User: The surface this minibinder covers is a largely helical face of Paramecium profilin, an actin-binding protein, where the two ends of the chain lie together.

Target: MDYINFLKEDNAVDQVLVQFNEQIDSTFQQQNLQEQIEDISRDLSKPLVIDEKVYYTVHQTPWHLVTQKGGCCIIKKEGVLVIASYDETKGQNPSRFRRRMSLLDKII

Starting binder: GPIELKPNVELRVVYRLSRETGERIYFLITFEKDGDDAFPMGVQRFDTAEDAIKALNEQFNVPVKSVEELDALIDPFFFV

Predicted starting complex, target first:
């Protein structure tokens, strides 16, 4: 299954990055986020900055971050990294977003 | 493709390859539909085709007699 197509099937998901080993497939403009994610893993008060938006961790398991009128989720396990976002100004519902991410987390 | 279990409830059959063995791991995913929207309701993992076939017949009342029939139901998506 293409993880991006799976996530984008639900219109509550805005942008998606998938990294498998060294191969990255992403709808974000900014694609190399690994160093930021490692930094935040060591200090959860550090922000994740993607495409000029700043996200702060609000929950670690599952890993959710928020910004003004939006948020994102990070799944990192077994050589797979997924980052997905939602944007409430586009009408994207956070509860639907979280449900889709929870499903993907169970498949990865 | 998707299997209609009842009005507005569909089942999707997908798989990924085990990263340890390269063999298929099957997933049965249930969705509730509302217009064009599909809301995931649950997922079950099966480490073999035989176990997935058993679940299709016994839990979901979808008659599947062989691995070939199972594979014909697979959603065109597959995970890496």

How do they meet?

Reply: All structures and outcomes here come from computational prediction, and none has been measured. The binder lays its strands across the target's helices. Its F27, I29, P40 and V43 cover a hydrophobic patch around target L103 and I107. Binder R12 pairs with target E9, binder R19 with target E78, and binder R16 hydrogen bonds to the backbone of target I107 and I108.

User: Taking the best design so far as the parent each time, what does R19L/A38L do to the binder?

Reply: It is predicted to be very harmful, and the model cannot place the variant reliably. Binder loop residue R19 hydrogen bonds to target Y3 and forms a salt bridge with target E78, and leucine can do neither. On the fourth strand, A38 bonds to target R100 through its backbone. Either change could be responsible.

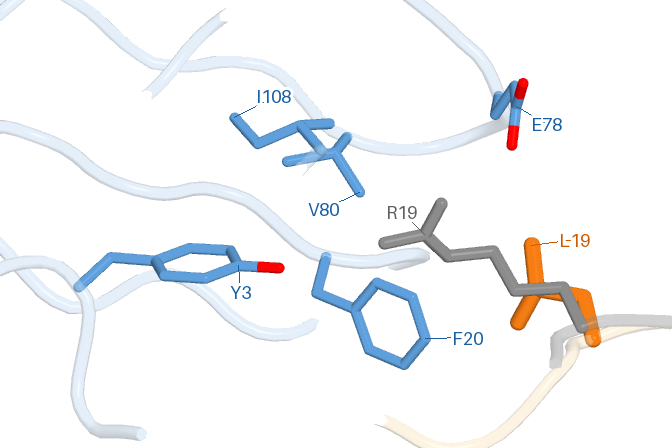
R19L laid onto the parent's pose near target Y3 and E78, with the old side chain gray, the new one orange and target residues blue. Throughout, dashed lines are the polar contacts of just the one model drawn; a bond that most other predictions lack is treated as absent in the text.

User: What about F31Y/G42D?

Reply: This pair is predicted to be very helpful and becomes the parent. On the binder's third strand, F31 only grazes target F6 and R100, whereas tyrosine rests against target E9 and hydrogen bonds to it. D42, on the fourth strand, brushes target L103 and K106 where glycine had no steady contact. Binder R16 gains a salt bridge with target E78, while binder D37 and A38 lose their bonds to target R96 and R100. The added hydroxyl is a plausible cause, though the changes are not separated.

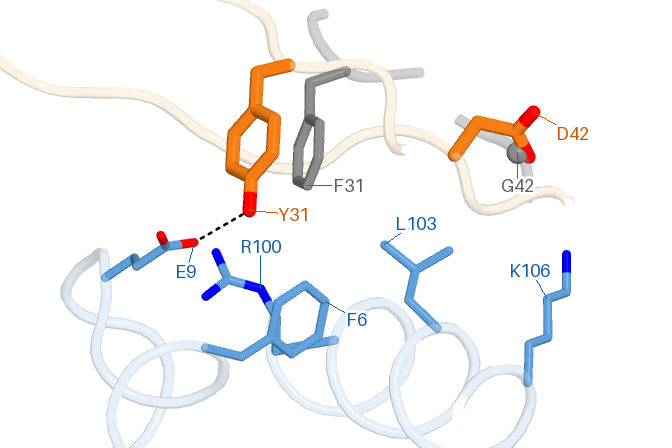
F31Y and G42D with target F6, E9, R100, L103 and K106.

User: How does V9I/F79N fare?

Reply: The variant is predicted to be strongly harmful. Binder position 9, on the second strand, has no steady target contact with either residue. In the binder's terminal loop, F79 lies against target D2, Y3, F6 and I107, while asparagine just reaches target M1. Binder F77 gains contact with target N5, but binder F78 loses its backbone bond to target D2. The loop appears to rearrange, although either change may carry the cost.

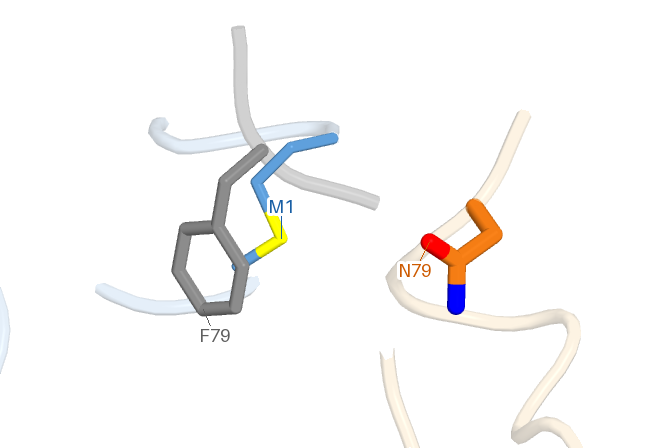
F79N near target M1, with the old binder laid onto the new pose.

User: And R19Y/F78L?

Reply: Together they are predicted to be very harmful. Binder Y19 keeps the hydrogen bond to target Y3, but loses the salt bridge with target E78 and the bond to the backbone of target I108. Binder L78 gives up the backbone bond to target D2 and only skims target E9. Binder R12 and Y31 also lose their bonds to E9, so polar contacts suffer on both sides of the site.

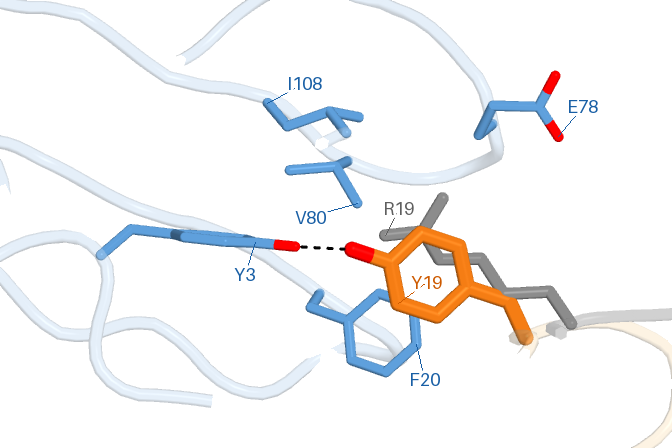
R19Y with target Y3, F20, E78, V80 and I108.

User: What happens with R16H/F77Y?

Reply: That is predicted to be highly harmful, leaving no trustworthy pose. From the binder's second strand, R16 reaches target E78 and the backbone of target I107 and I108. Histidine is shorter and mostly neutral, so it probably cannot span them. Binder F77 touches target D2 from the terminal loop, and the effect of its added hydroxyl is unknown.

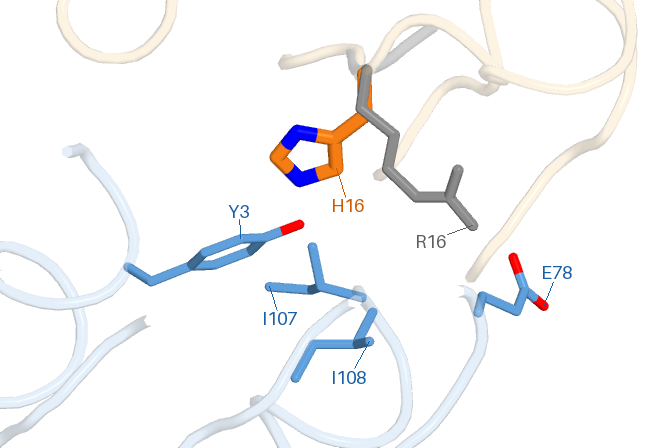
R16H laid onto the parent's pose, with target Y3, E78, I107 and I108.

User: How about P40I/F79Y?

Reply: These are predicted to be very harmful too, and the binder's placement becomes uncertain. Its P40, on the fourth strand, nestles against target F6, R100 and L103. Isoleucine is bulkier and frees the backbone, which may spoil that fit. Binder Y79 also brings a hydroxyl to a ring lying among target Y3, F6 and I107.

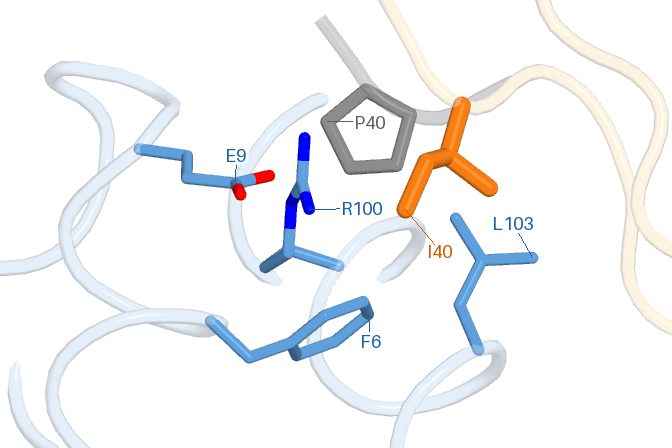
P40I with target F6, E9, R100 and L103.

User: What does F39Y/D42W give?

Reply: A variant predicted to be severely harmful, with the binder in a different pose. Its fourth-strand residue 39 moves from target D10 to target P94, S95 and R98. Its W42 grazes target V66, far along the sequence from L103 and K106, which aspartate brushed. The large indole may not fit the original arrangement.

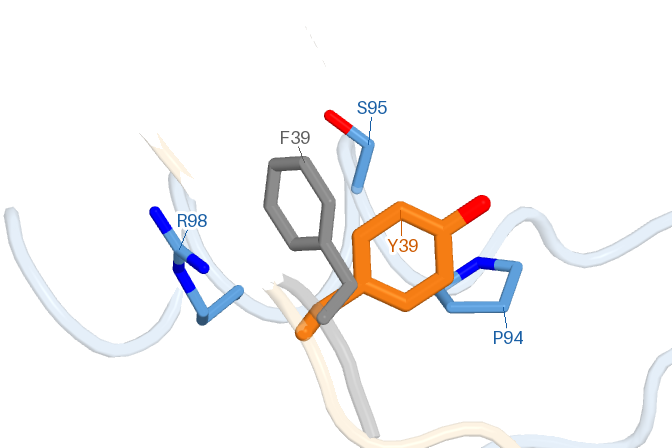
F39Y with target P94, S95 and R98, the old binder laid onto the new pose.

User: What comes of R16N/Y31A?

Reply: The combination is predicted to be very harmful, and no dependable complex emerges. Binder N16 lacks the charge and reach that arginine uses at target E78, I107 and I108. Binder A31 has neither the ring nor the hydroxyl that meets target E9. Either loss might be enough.

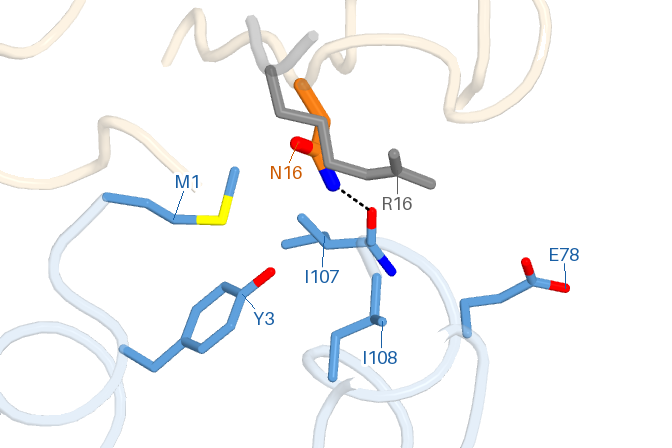
R16N with target M1, Y3, E78, I107 and I108.

User: And R19H/F78L?

Reply: It is predicted to be strongly harmful. Binder H19 touches target F20 and bonds to the backbone of target E78, but the salt bridge and the bonds to target Y3 and I108 are gone. Binder L78 loses the backbone bond to target D2, only brushing D2, F6 and E9. Histidine seems a poor substitute for arginine, though leucine's share is unresolved.

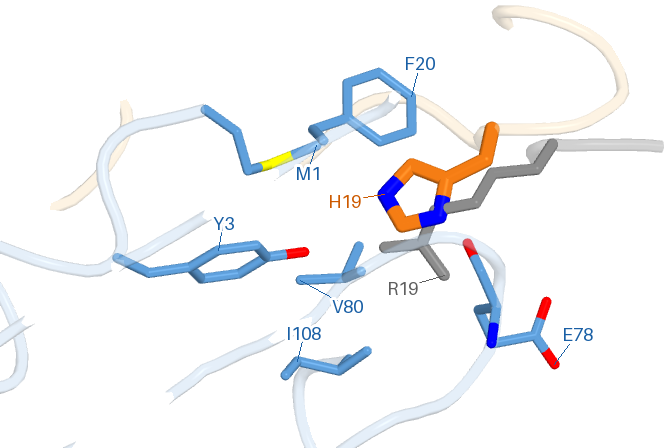
R19H with target M1, Y3, F20, E78, V80 and I108.

User: What about S18D/R19Y?

Reply: This variant is also predicted to be very harmful. Binder position 18, on the second strand, makes no steady target contact before or after. Binder Y19 again keeps the bond to target Y3 while losing the E78 salt bridge and the I108 backbone bond. Two setbacks with tyrosine suggest that charge matters here, although an acid at binder 18 could also disturb the neighboring arginines.

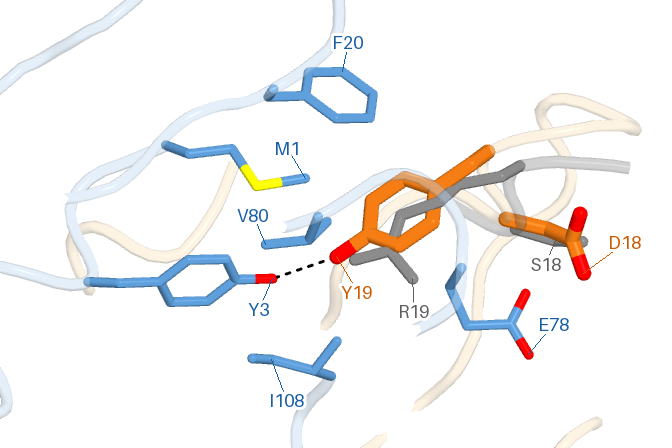
R19Y and S18D with target M1, Y3, F20, E78, V80 and I108.

User: How does R19K/Y31E do?

Reply: The changes are predicted to be highly harmful, with no convincing pose. Binder K19 keeps the charge facing target E78, but lacks arginine's broad hydrogen-bonding head. Binder E31 puts an acid where tyrosine bonded to target E9, inviting repulsion, so lysine cannot be judged by itself.

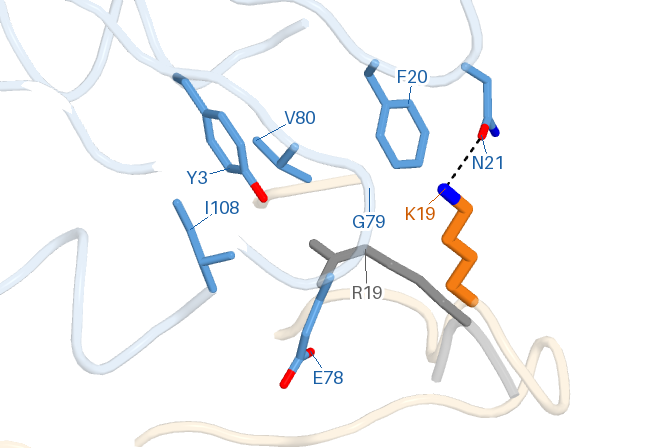
R19K with target Y3, F20, E78, V80 and I108.

User: And R16K/F79E?

Reply: Again the result is predicted to be very harmful, and the docking is unresolved. Lysine at binder 16 may struggle to reach target E78 and the I107 and I108 backbone at once. Glutamate at binder 79 replaces a ring with a negative charge beside target D2, which could be unfavorable in itself.

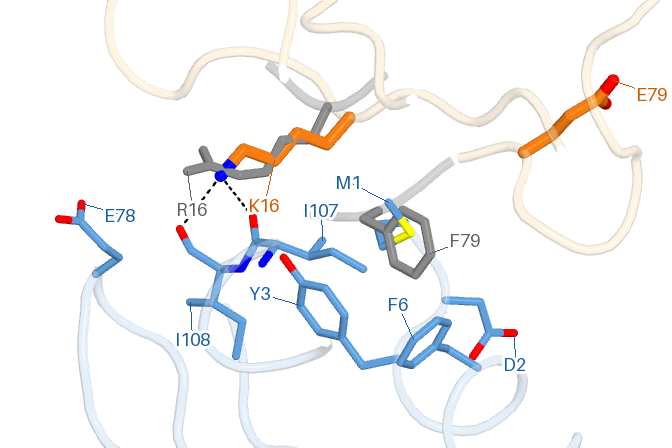
R16K and F79E with target M1, D2, Y3, F6, E78, I107 and I108.

User: What is the effect of R19E/F79M?

Reply: It is predicted to be severely harmful, and the model settles on no reliable arrangement. Binder E19 reverses the charge facing target E78, likely turning attraction into repulsion. Binder M79 stays hydrophobic but trades the ring beside target Y3 and F6 for a flexible chain, with unknown effect.

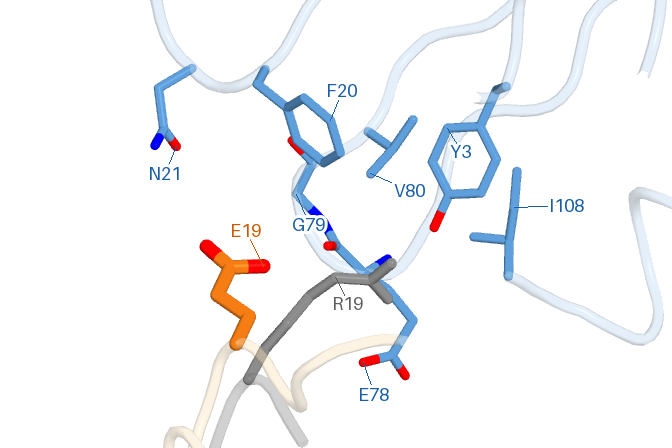
R19E with target Y3, F20, E78, V80 and I108.

User: How about R19Q/P40L?

Reply: Those changes are predicted to be very harmful, leaving the pose in doubt. Binder Q19 can donate hydrogen bonds but cannot form a salt bridge with target E78. Binder L40, like isoleucine, puts a bigger side chain where proline fits against target F6, R100 and L103.

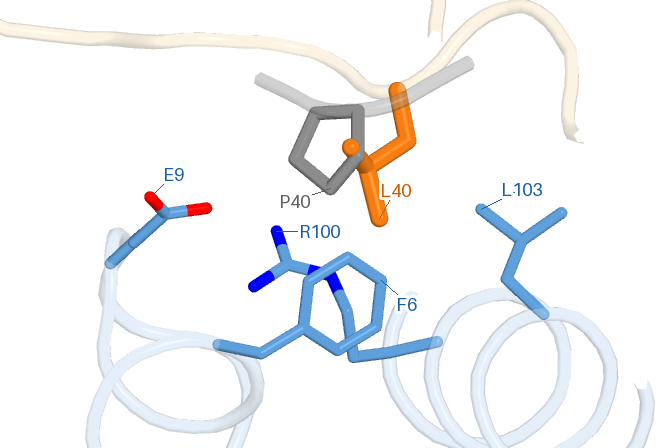
P40L laid onto the parent's pose, with target F6, E9, R100 and L103.

User: What happens with I29A/D42S?

Reply: The pair is predicted to be strongly harmful, with no credible placement. The contacts do not explain it well: in the parent, binder I29 only skims target F6 and I107, and binder D42 only skims target L103 and K106. Third-strand I29 may support the binder's fold, or aspartate may help through its charge near K106.

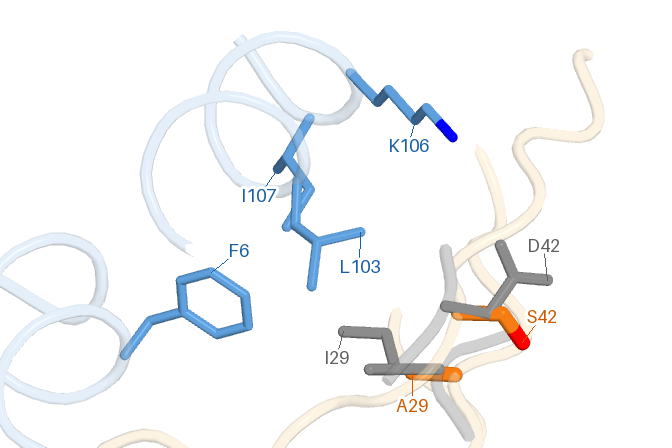
D42S and I29A laid onto the parent's pose, with target F6, L103, K106 and I107.

User: And M41V/D42M?

Reply: This is predicted to be very harmful, and the binder adopts another pose. Its fourth-strand residues 41 and 42 leave their light contacts with target R99, L103 and K106 for equally light ones around target V66 and T67. Every replacement of D42 so far has accompanied a loss of the parent's pose, hinting that the acid helps set the orientation.

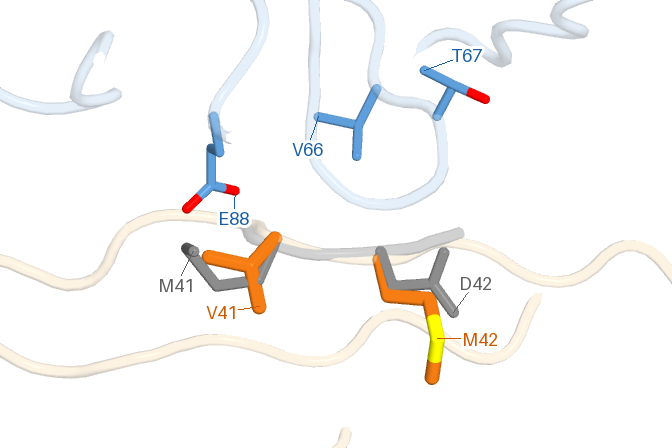
M41V and D42M with target V66, T67 and E88, the old binder laid onto the new pose.

User: What does F78L/F79N do?

Reply: It is predicted to be helpful and becomes the new parent. Binder L78 lies against target F6 and forms a backbone-to-backbone hydrogen bond with target D2. Binder N79 gives up the ring's contacts and merely brushes target M1 and D2, while binder V14 and Y15 now engage M1. Binder R16 loses its salt bridge with target E78, and binder R19 its bond to target Y3, so those seem dispensable. Both changes appeared earlier in unfavorable variants with other partners. Together they may let the loop settle around the target's N-terminus.

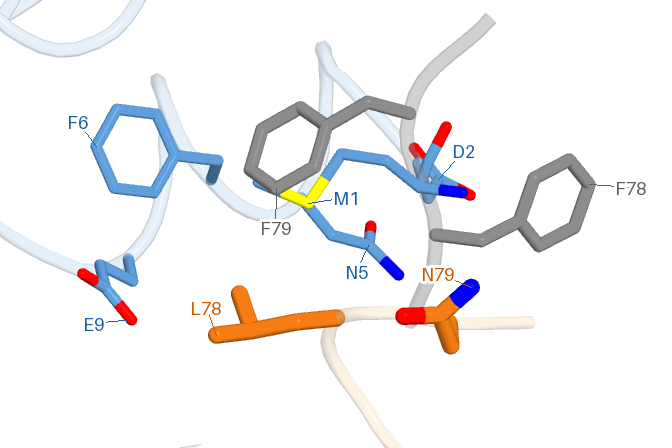
F78L and F79N with target M1, D2, N5, F6 and E9, the old binder laid onto the new pose.

User: How does F27N/P40A fare from there?

Reply: It is predicted to be very harmful, and the pose becomes unreliable. Binder F27, on the third strand, covers target I107, and polar asparagine is ill suited to that job. Binder A40 offers target F6, R100 and L103 less surface than proline. Both changes probably thin the hydrophobic center.

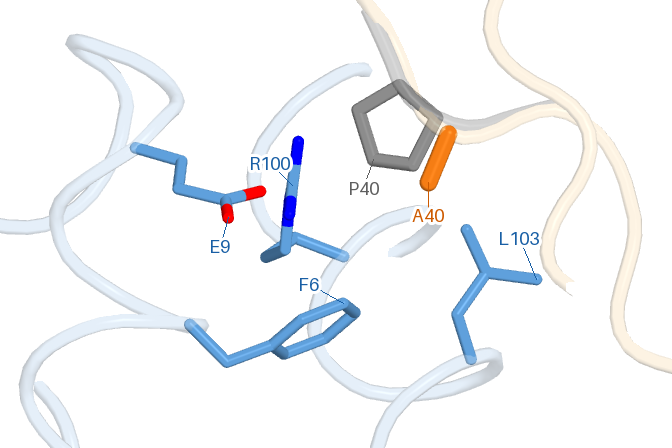
P40A with target F6, E9, R100 and L103.

User: Which design is best overall?

Reply: The one carrying F31Y/G42D/F78L/F79N. It is predicted to be far better than the start, with a confidently modelled interface.

Final binder: GPIELKPNVELRVVYRLSRETGERIYFLITYEKDGDDAFPMDVQRFDTAEDAIKALNEQFNVPVKSVEELDALIDPFLNV

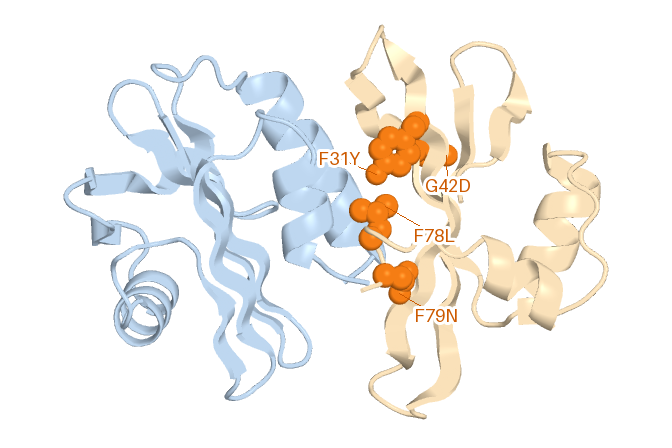
The final complex, with the target pale blue, the binder pale orange and the side chains that differ from the start as orange spheres.

User: So what does this target want from a binder?

Reply: The predictions favor a hydrophobic center with polar anchors around it, though changes always came in pairs, so single-position preferences are inferences. In the center, binder F27 and V43 cover target I107 and L103, and compact, rigid P40 fits against target F6, R100 and L103.

At the edges, arginine is favored at binder 19 for target E78, and at binder 16 for the backbone of target I107 and I108. Target E9 is suited by hydrogen-bond donors, here binder R12 and Y31. Aspartate is favored at binder 42 despite its sparse contacts. The target's N-terminus is best met by backbone hydrogen bonds, with leucine at binder 78 and asparagine at 79 taken together.

The predictions argue against replacing R16, R19 or P40, even with similar residues, against putting acids opposite target E9 or E78, and against bulky hydrophobic side chains at binder 42.